Scientist: The target is a DUF4326 domain-containing protein from Rhodobacterales: MGDRITLSRAKGWRKPEGAIIVARPSLWGNPWAVGTPGQLSAYIIGRYNLPVDMTQAEAVEAYRAWLRGDHLAHDHLPDCLTPFGRVAIKDHLHARRQLIHANLHTLRGHDLACWCKQGKPCHADVLLEIANQ
The starting design is a 71-residue minibinder: NIMVDFERDSVRAMERYVRKFRRIVRKAKKKGDKKLFEESRRDLQDAKNARAGFRSELKYYKAEDERERNQ
How does it sit?

Colleague: All structures and binding effects here are computed, not measured. On the binder's first helix, Ile2 meets target Leu99, Met3 meets target Leu27, and Phe6 lies against target His92, Ala95, Arg96 and Leu99. Binder Ser10 hydrogen-bonds to that histidine, while Tyr17 and Phe21 cover target Phe84. On the second helix, Asp43 and Asp46 hydrogen-bond to target Thr82, Ala47 adjoins target Phe84, Phe54 touches target Ile44 and His92, and Tyr60 and Tyr61 rest on target Pro25.

Scientist: Tell me if p.Met3Asp + p.Met14Val in the binder compromises binding.

Colleague: Yes, predicted binding is severely compromised. Met3 touches target Leu27 and Met14 grazes target Phe84 and Ala88, but the variant cannot be placed reliably. A charge beside leucine may be costly, though the substitutions aren't separated.

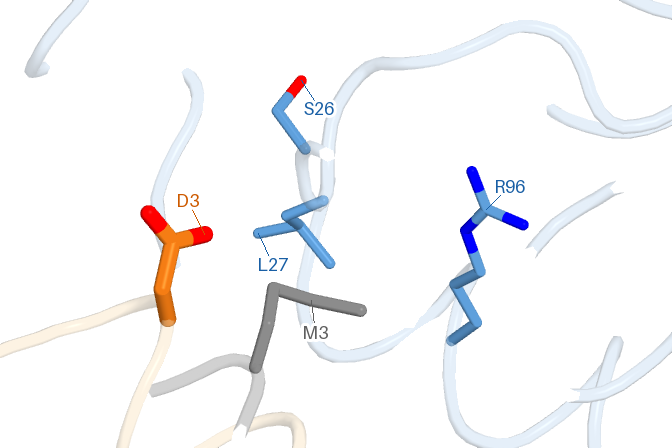
Binder p.Met3Asp near target Ser26, Leu27 and Arg96, with the old side chain gray, the new one orange and target residues blue. In every panel, a dashed line is a polar contact in that particular model; only those that persist from model to model count as bonds in the text.

Scientist: Does p.Asp46Lys + p.Ala47Val strengthen binding?

Colleague: No, predicted binding gets much weaker, with no dependable bound arrangement. Asp46 hydrogen-bonds to target Thr82, including its backbone, and Ala47 sits against target Phe84. Lysine cannot accept hydrogen bonds as aspartate does, and valine may crowd the ring.

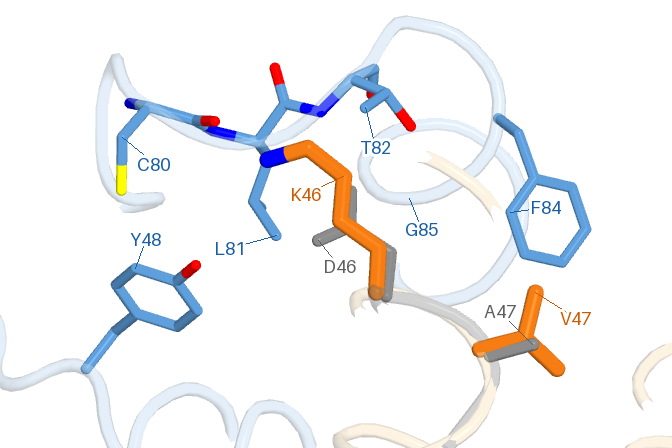
Binder p.Asp46Lys + p.Ala47Val, overlaid on the earlier pose, with target Thr82, Phe84 and Gly85.

Scientist: Say what p.Asp5Glu + p.Phe6Tyr + p.Arg23Lys + p.Gly53Tyr does to the interaction.

Colleague: It greatly loosens the modelled interaction, leaving the new contacts uncertain. Binder Asp5 and Arg23 have no stable partners, so suspicion falls on the others: a hydroxyl added near target Ala95 and Leu99, and a large ring where glycine skims target Tyr43.

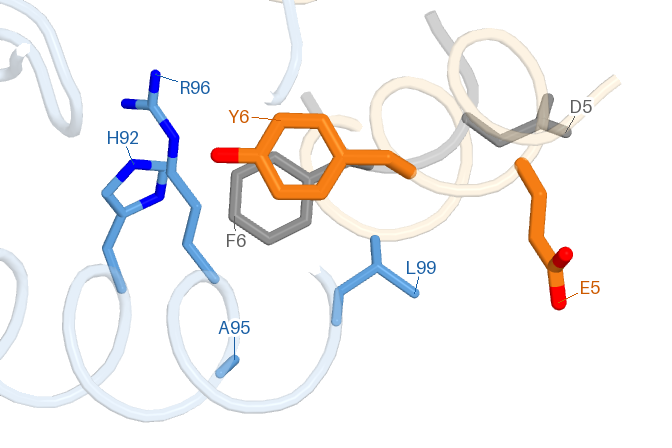
Binder p.Asp5Glu + p.Phe6Tyr with target His92, Ala95, Arg96 and Leu99.

Scientist: Suppose p.Tyr60Phe is introduced. What happens to binding?

Colleague: Predicted binding increases, making this the current lead. The ring keeps target Pro25 and also reaches target Arg24, while binder Asn49 picks up target Arg47. Only a hydroxyl is removed, which suggests a less polar ring settles better against this loop.

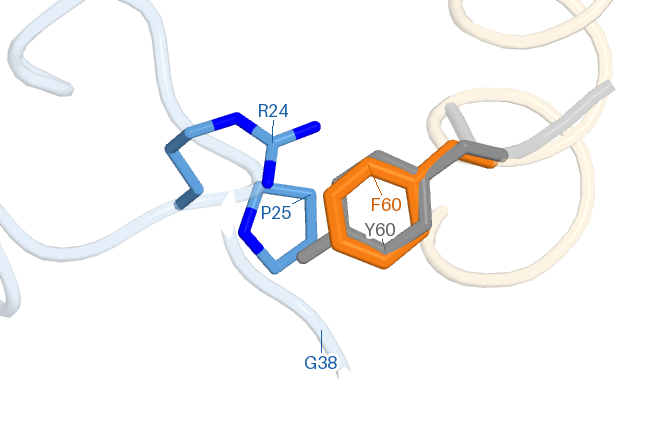
Binder p.Tyr60Phe with target Arg24, Pro25 and Gly38.

Scientist: Tell me if p.Phe60Trp + p.Glu64Lys compromises the current lead's binding.

Colleague: Yes, computed binding suffers badly. Tryptophan retains target Pro25 but loses Arg24, and lysine gives up Glu64's contact with that proline. The binder shifts: its Ser56 gains a hydrogen bond to target Arg47, but its Asp43 and Asp46 lose bonds to target Thr82. Either the bulkier ring or the charge reversal could be responsible.

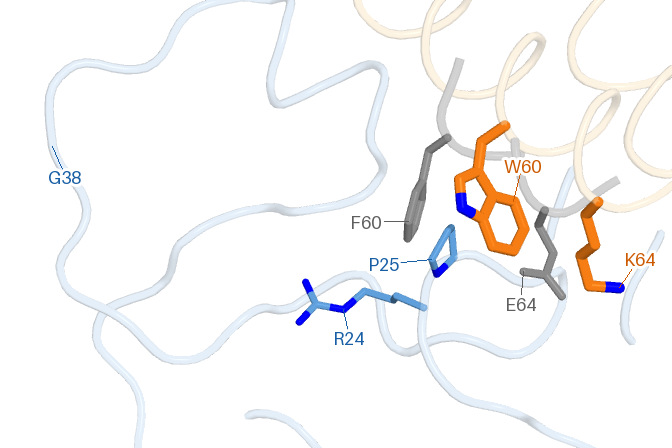
Binder p.Phe60Trp + p.Glu64Lys with target Arg24, Pro25 and Gly38.

Scientist: Does p.Phe6Glu strengthen binding?

Colleague: No, it is expected to get far weaker. Phenylalanine spans target His92, Ala95, Arg96 and Leu99, whereas the glutamate variant finds no convincing placement. As this substitution comes alone, it suggests the patch needs nonpolar cover more than a charge partner for its arginine.

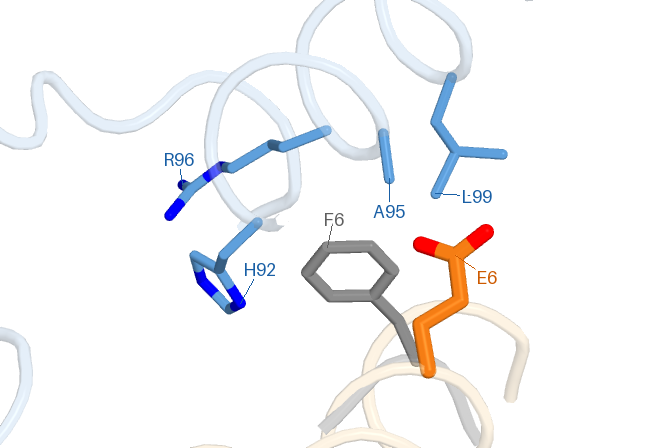
Binder p.Phe6Glu, overlaid on the earlier pose, with target His92, Ala95, Arg96 and Leu99.

Scientist: Say what p.Ala50Phe + p.Phe54Trp does to the interaction.

Colleague: It tightens the predicted interaction, and both substitutions join the current lead. Ala50 has no lasting contact, but Phe50 reaches target Ile45, Tyr48, Leu81, Gly85, Ala88 and Ile89. Binder Trp54 lies against target His92, as its predecessor does. Filling that largely hydrophobic hollow plausibly outweighs binder Met14 leaving target Ala88 and binder Asn49 leaving target Arg47, though neither substitution is tested alone.

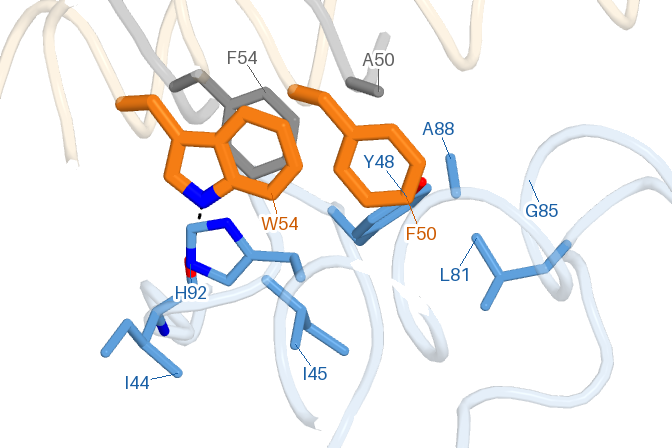
Binder p.Ala50Phe + p.Phe54Trp with target Ile45, Tyr48, Leu81, Ala88 and His92.

Scientist: With p.Asp43His + p.Trp54Tyr, what happens to binding?

Colleague: Predicted binding stays put, and neither is kept. His43 touches target Thr82 and Phe84 but lacks aspartate's hydrogen bond. Binder Tyr54 stays against target His92 and adds a hydrogen bond to it, while some contacts with target Tyr48 and Leu81 lapse. The gains and losses may cancel.

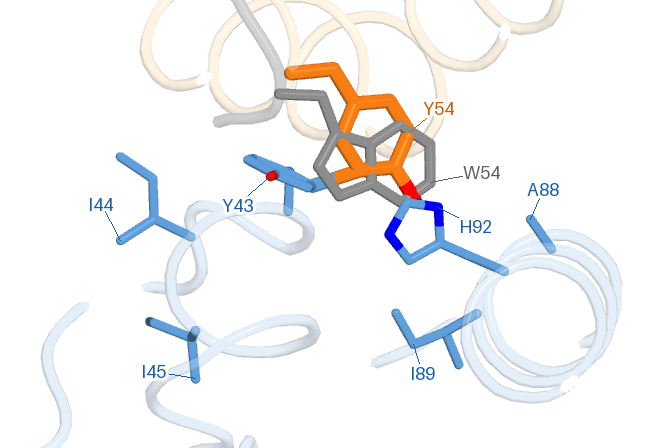
Binder p.Trp54Tyr with target Ile44, Ile89 and His92.

Scientist: Tell me if p.Phe21Leu compromises binding.

Colleague: Yes, modelled binding is compromised. Leucine still meets target Phe84, but the binder moves, gaining contacts with target Tyr43 while its Asp46 loses target Leu81, Gly85 and the Thr82 backbone bond. Phenylalanine's broad, nonpolar face may help hold the helices in register.

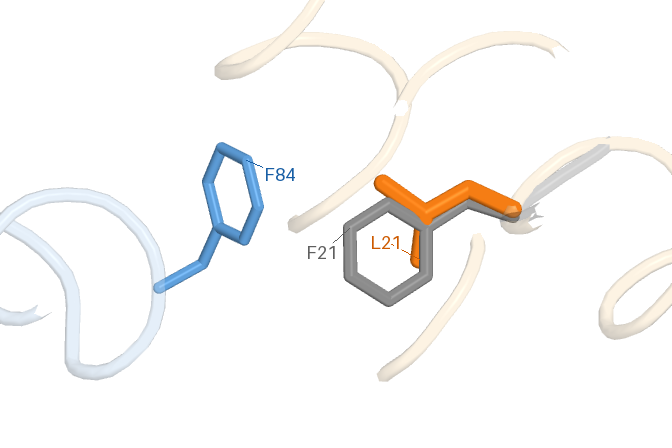
Binder p.Phe21Leu beside target Phe84, with the old binder overlaid on the new pose.

Scientist: Does p.Phe6Ala + p.Asp46Trp + p.Asn49His + p.Phe50Gln strengthen binding?

Colleague: No, predicted binding gets much weaker, and no trustworthy complex emerges. The binder gives up both its ring near target Leu99 and its ring in the hydrophobic hollow. Tryptophan replaces the carboxylate bonded to target Thr82, and histidine replaces the asparagine beside target Tyr48. Any of these could contribute.

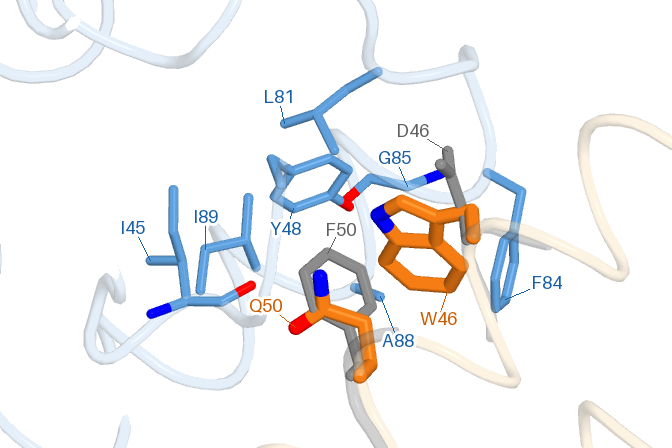
Binder p.Asp46Trp + p.Phe50Gln, overlaid on the earlier pose, with target Ile45, Leu81, Phe84 and Ile89.

Scientist: Say what p.Ile2Pro + p.Met3Val + p.Phe50Pro + p.Phe60Tyr does to the interaction.

Colleague: It loosens the computed interaction drastically. The original residues touch target Leu99, Leu27, the hollow and Pro25, respectively; where their replacements sit is unresolved. Binder Pro50 is a likely culprit, since it removes the ring and lacks the backbone hydrogen a helix needs.

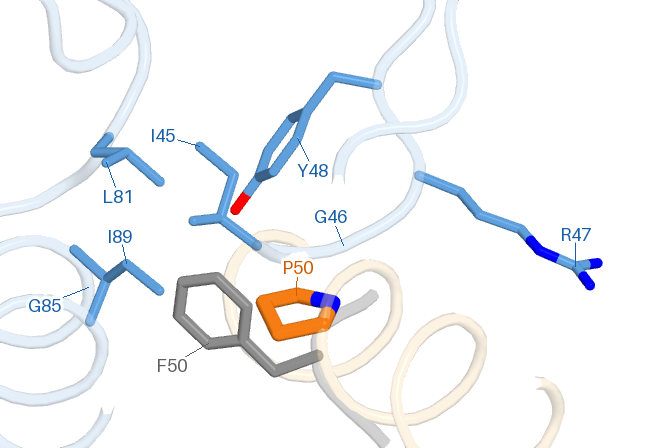
Binder p.Phe50Pro, overlaid on the earlier pose, with target Ile45, Tyr48, Leu81 and Ile89.

Scientist: If p.Ala63Glu goes in, what happens to binding?

Colleague: Binding is predicted to stay about the same, so the current lead stands. Neither residue steadily engages the target, and a charge late in the second helix can probably remain in water.

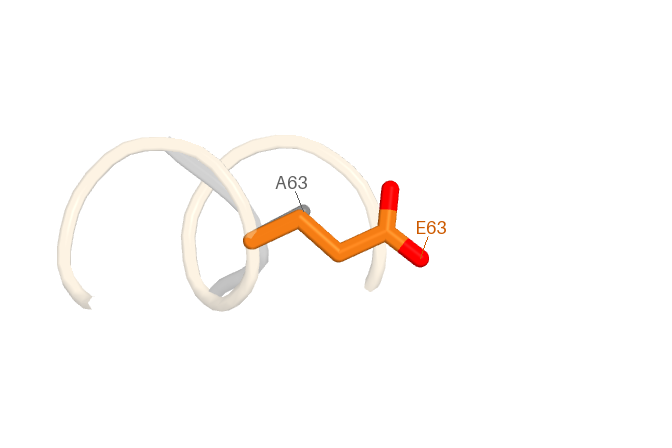
Binder p.Ala63Glu, with no target residue close enough to draw.

Scientist: Tell me if p.Lys31Arg compromises binding.

Colleague: No, predicted binding is intact, though no better, and the substitution isn't retained. It preserves the positive charge at a first-helix position where neither side chain holds on to the target.

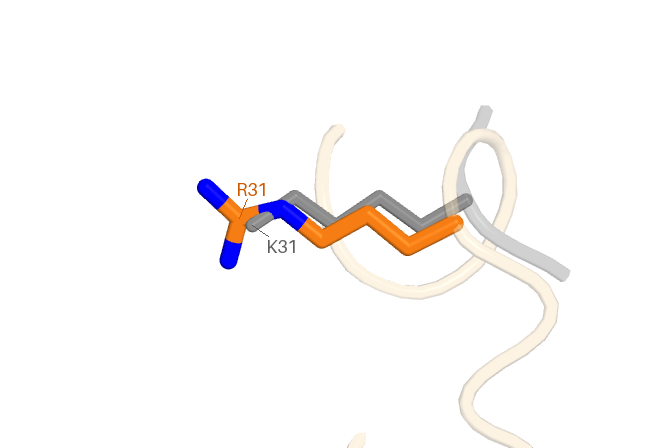
Binder p.Lys31Arg, with no target residue near enough to show.

Scientist: Does p.Ile2Met + p.Glu7Thr + p.Phe21Ile + p.Arg42Asn strengthen binding?

Colleague: No, modelled binding gets far weaker. Met2 extends beyond target Leu99 to Leu27 and Asn103, and binder Ile21 keeps target Phe84, but binder positions 7 and 42 lose faint contacts with target His92 and Thr82. The binder repositions, forming a salt bridge from its Glu57 to target Arg47 while its Ser10 and Asp43 lose their hydrogen bonds. The new contacts apparently don't compensate. The shift recalls p.Phe21Leu, although here the cause isn't isolated.

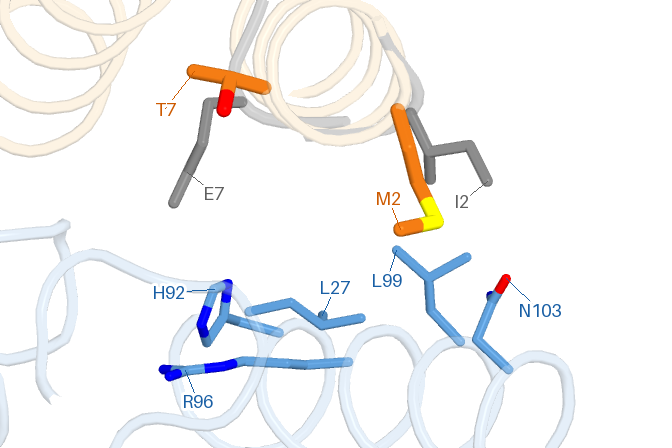
Binder p.Ile2Met + p.Glu7Thr with target Leu27, His92, Leu99 and Asn103.

Scientist: Say what p.Phe21Tyr + p.Asn49Trp + p.Trp54Ser + p.Tyr61Thr does to the interaction.

Colleague: It loosens the predicted interaction sharply. Tyr21 keeps target Phe84, but Trp49 only brushes target Arg47 and Tyr48, where asparagine rests against the latter. Binder Ser54 no longer reaches target His92, and Thr61 keeps target Pro25 but loses Ser26. Hydrogen bonds from binder Ser10 and Asp43 also disappear. Exchanging large rings for small polar groups probably contributes.

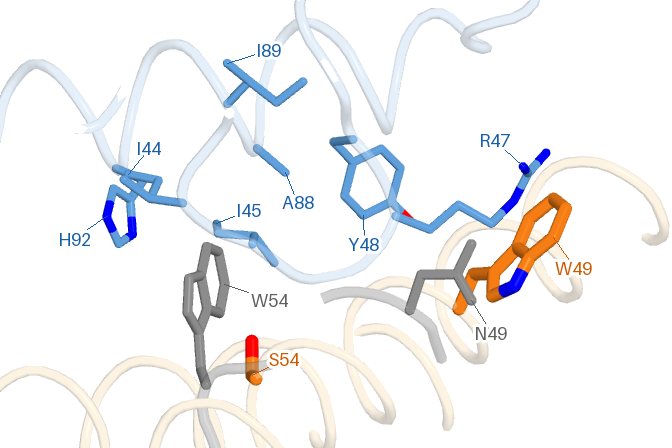
Binder p.Asn49Trp + p.Trp54Ser with target Arg47, Tyr48 and His92.

Scientist: Take p.Ile2Tyr + p.Phe6Arg + p.Phe21Ile + p.Tyr61Gly. What happens to binding?

Colleague: Computed binding decreases steeply, and the binder has no clear seat. The substitutions alter residues touching target Leu99, Phe84 and Pro25 all at once. Binder Arg6 may be repelled by target Arg96, while glycine removes the side chain beside target Pro25 and Ser26 and may weaken the helix.

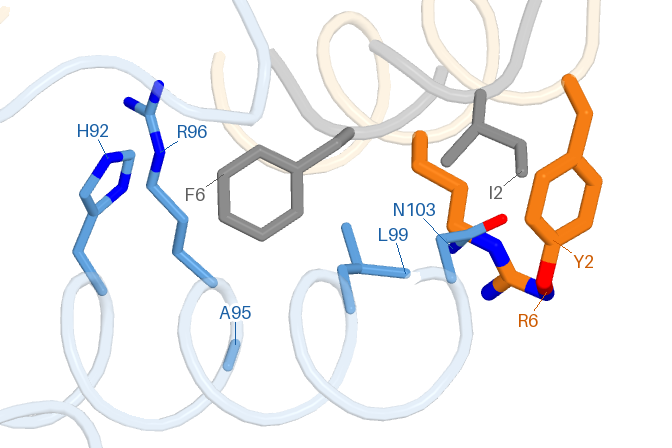
Binder p.Ile2Tyr + p.Phe6Arg, overlaid on the earlier pose, with target His92, Arg96, Leu99 and Asn103.

Scientist: Tell me if p.Phe6Leu + p.Glu7Tyr + p.Tyr61Leu + p.Ala63Glu compromises binding.

Colleague: It doesn't; it strengthens predicted binding and becomes the current lead. Leu6 covers the same target residues as phenylalanine. Where Glu7 only grazes target His92, Tyr7 lies against it and hydrogen-bonds to the backbone of target Tyr43. Binder Leu61 loses target Ser26 and scarcely reaches Pro25, while binder Glu63, neutral alone, still has no steady partner. Binder Met3 gains target Ser26 and Arg96, and binder Met14 regains target Ala88. Tyr7 is a plausible source of the gain, but the credit belongs to the combination.

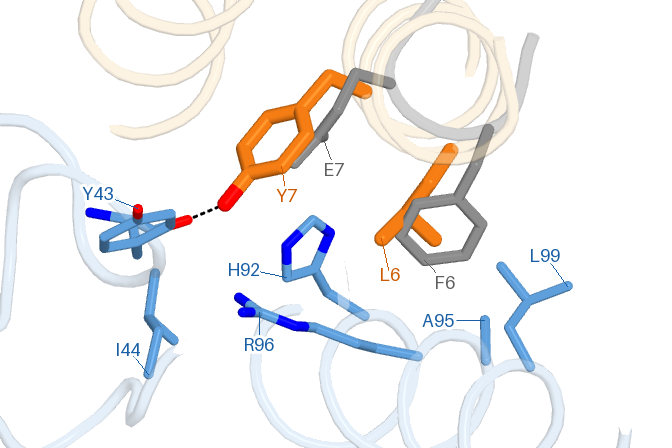
Binder p.Phe6Leu + p.Glu7Tyr with target Tyr43, His92, Arg96 and Leu99.

Scientist: Which design comes out best overall?

Colleague: That one, which is predicted to bind far better than the start, with a confidently modelled interface. It carries p.Phe6Leu + p.Glu7Tyr + p.Ala50Phe + p.Phe54Trp + p.Tyr60Phe + p.Tyr61Leu + p.Ala63Glu.
Its sequence is: NIMVDLYRDSVRAMERYVRKFRRIVRKAKKKGDKKLFEESRRDLQDAKNFRAGWRSELKFLKEEDERERNQ

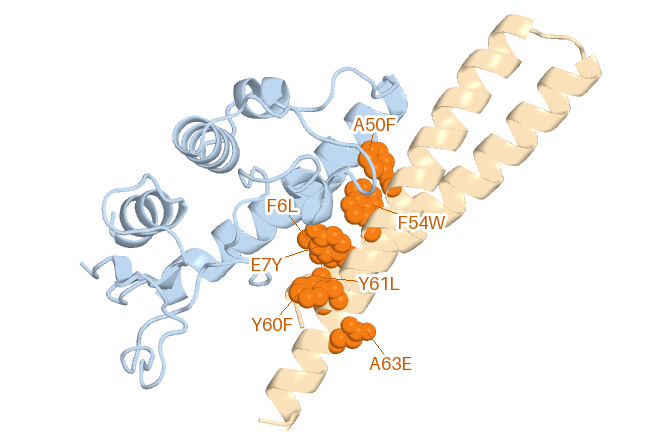
The whole final complex, with the target pale blue, the binder pale orange and side chains that differ from the start as orange spheres.

Scientist: So what does this target want from a binder?

Colleague: The predictions favor hydrophobic cover along the target from Phe84 to Leu99. On the binder, that means phenylalanine at 21 against target Phe84, phenylalanine at 50 in the hollow, and leucine or phenylalanine at 6. Around target His92, they favor binder Tyr7, a hydrogen-bonding Ser10 and an aromatic ring at 54. Binder Asp46 supplies hydrogen bonds to target Thr82, and phenylalanine at binder position 60 suits target Pro25. The evidence is most direct at binder positions 6, 21 and 60; the rest relies on contacts and combined substitutions.

They argue against charge at binder position 6, replacing Phe21, stripping the rings from 50 or 54, and gaining contacts elsewhere at the expense of the hydrogen bonds to target Thr82.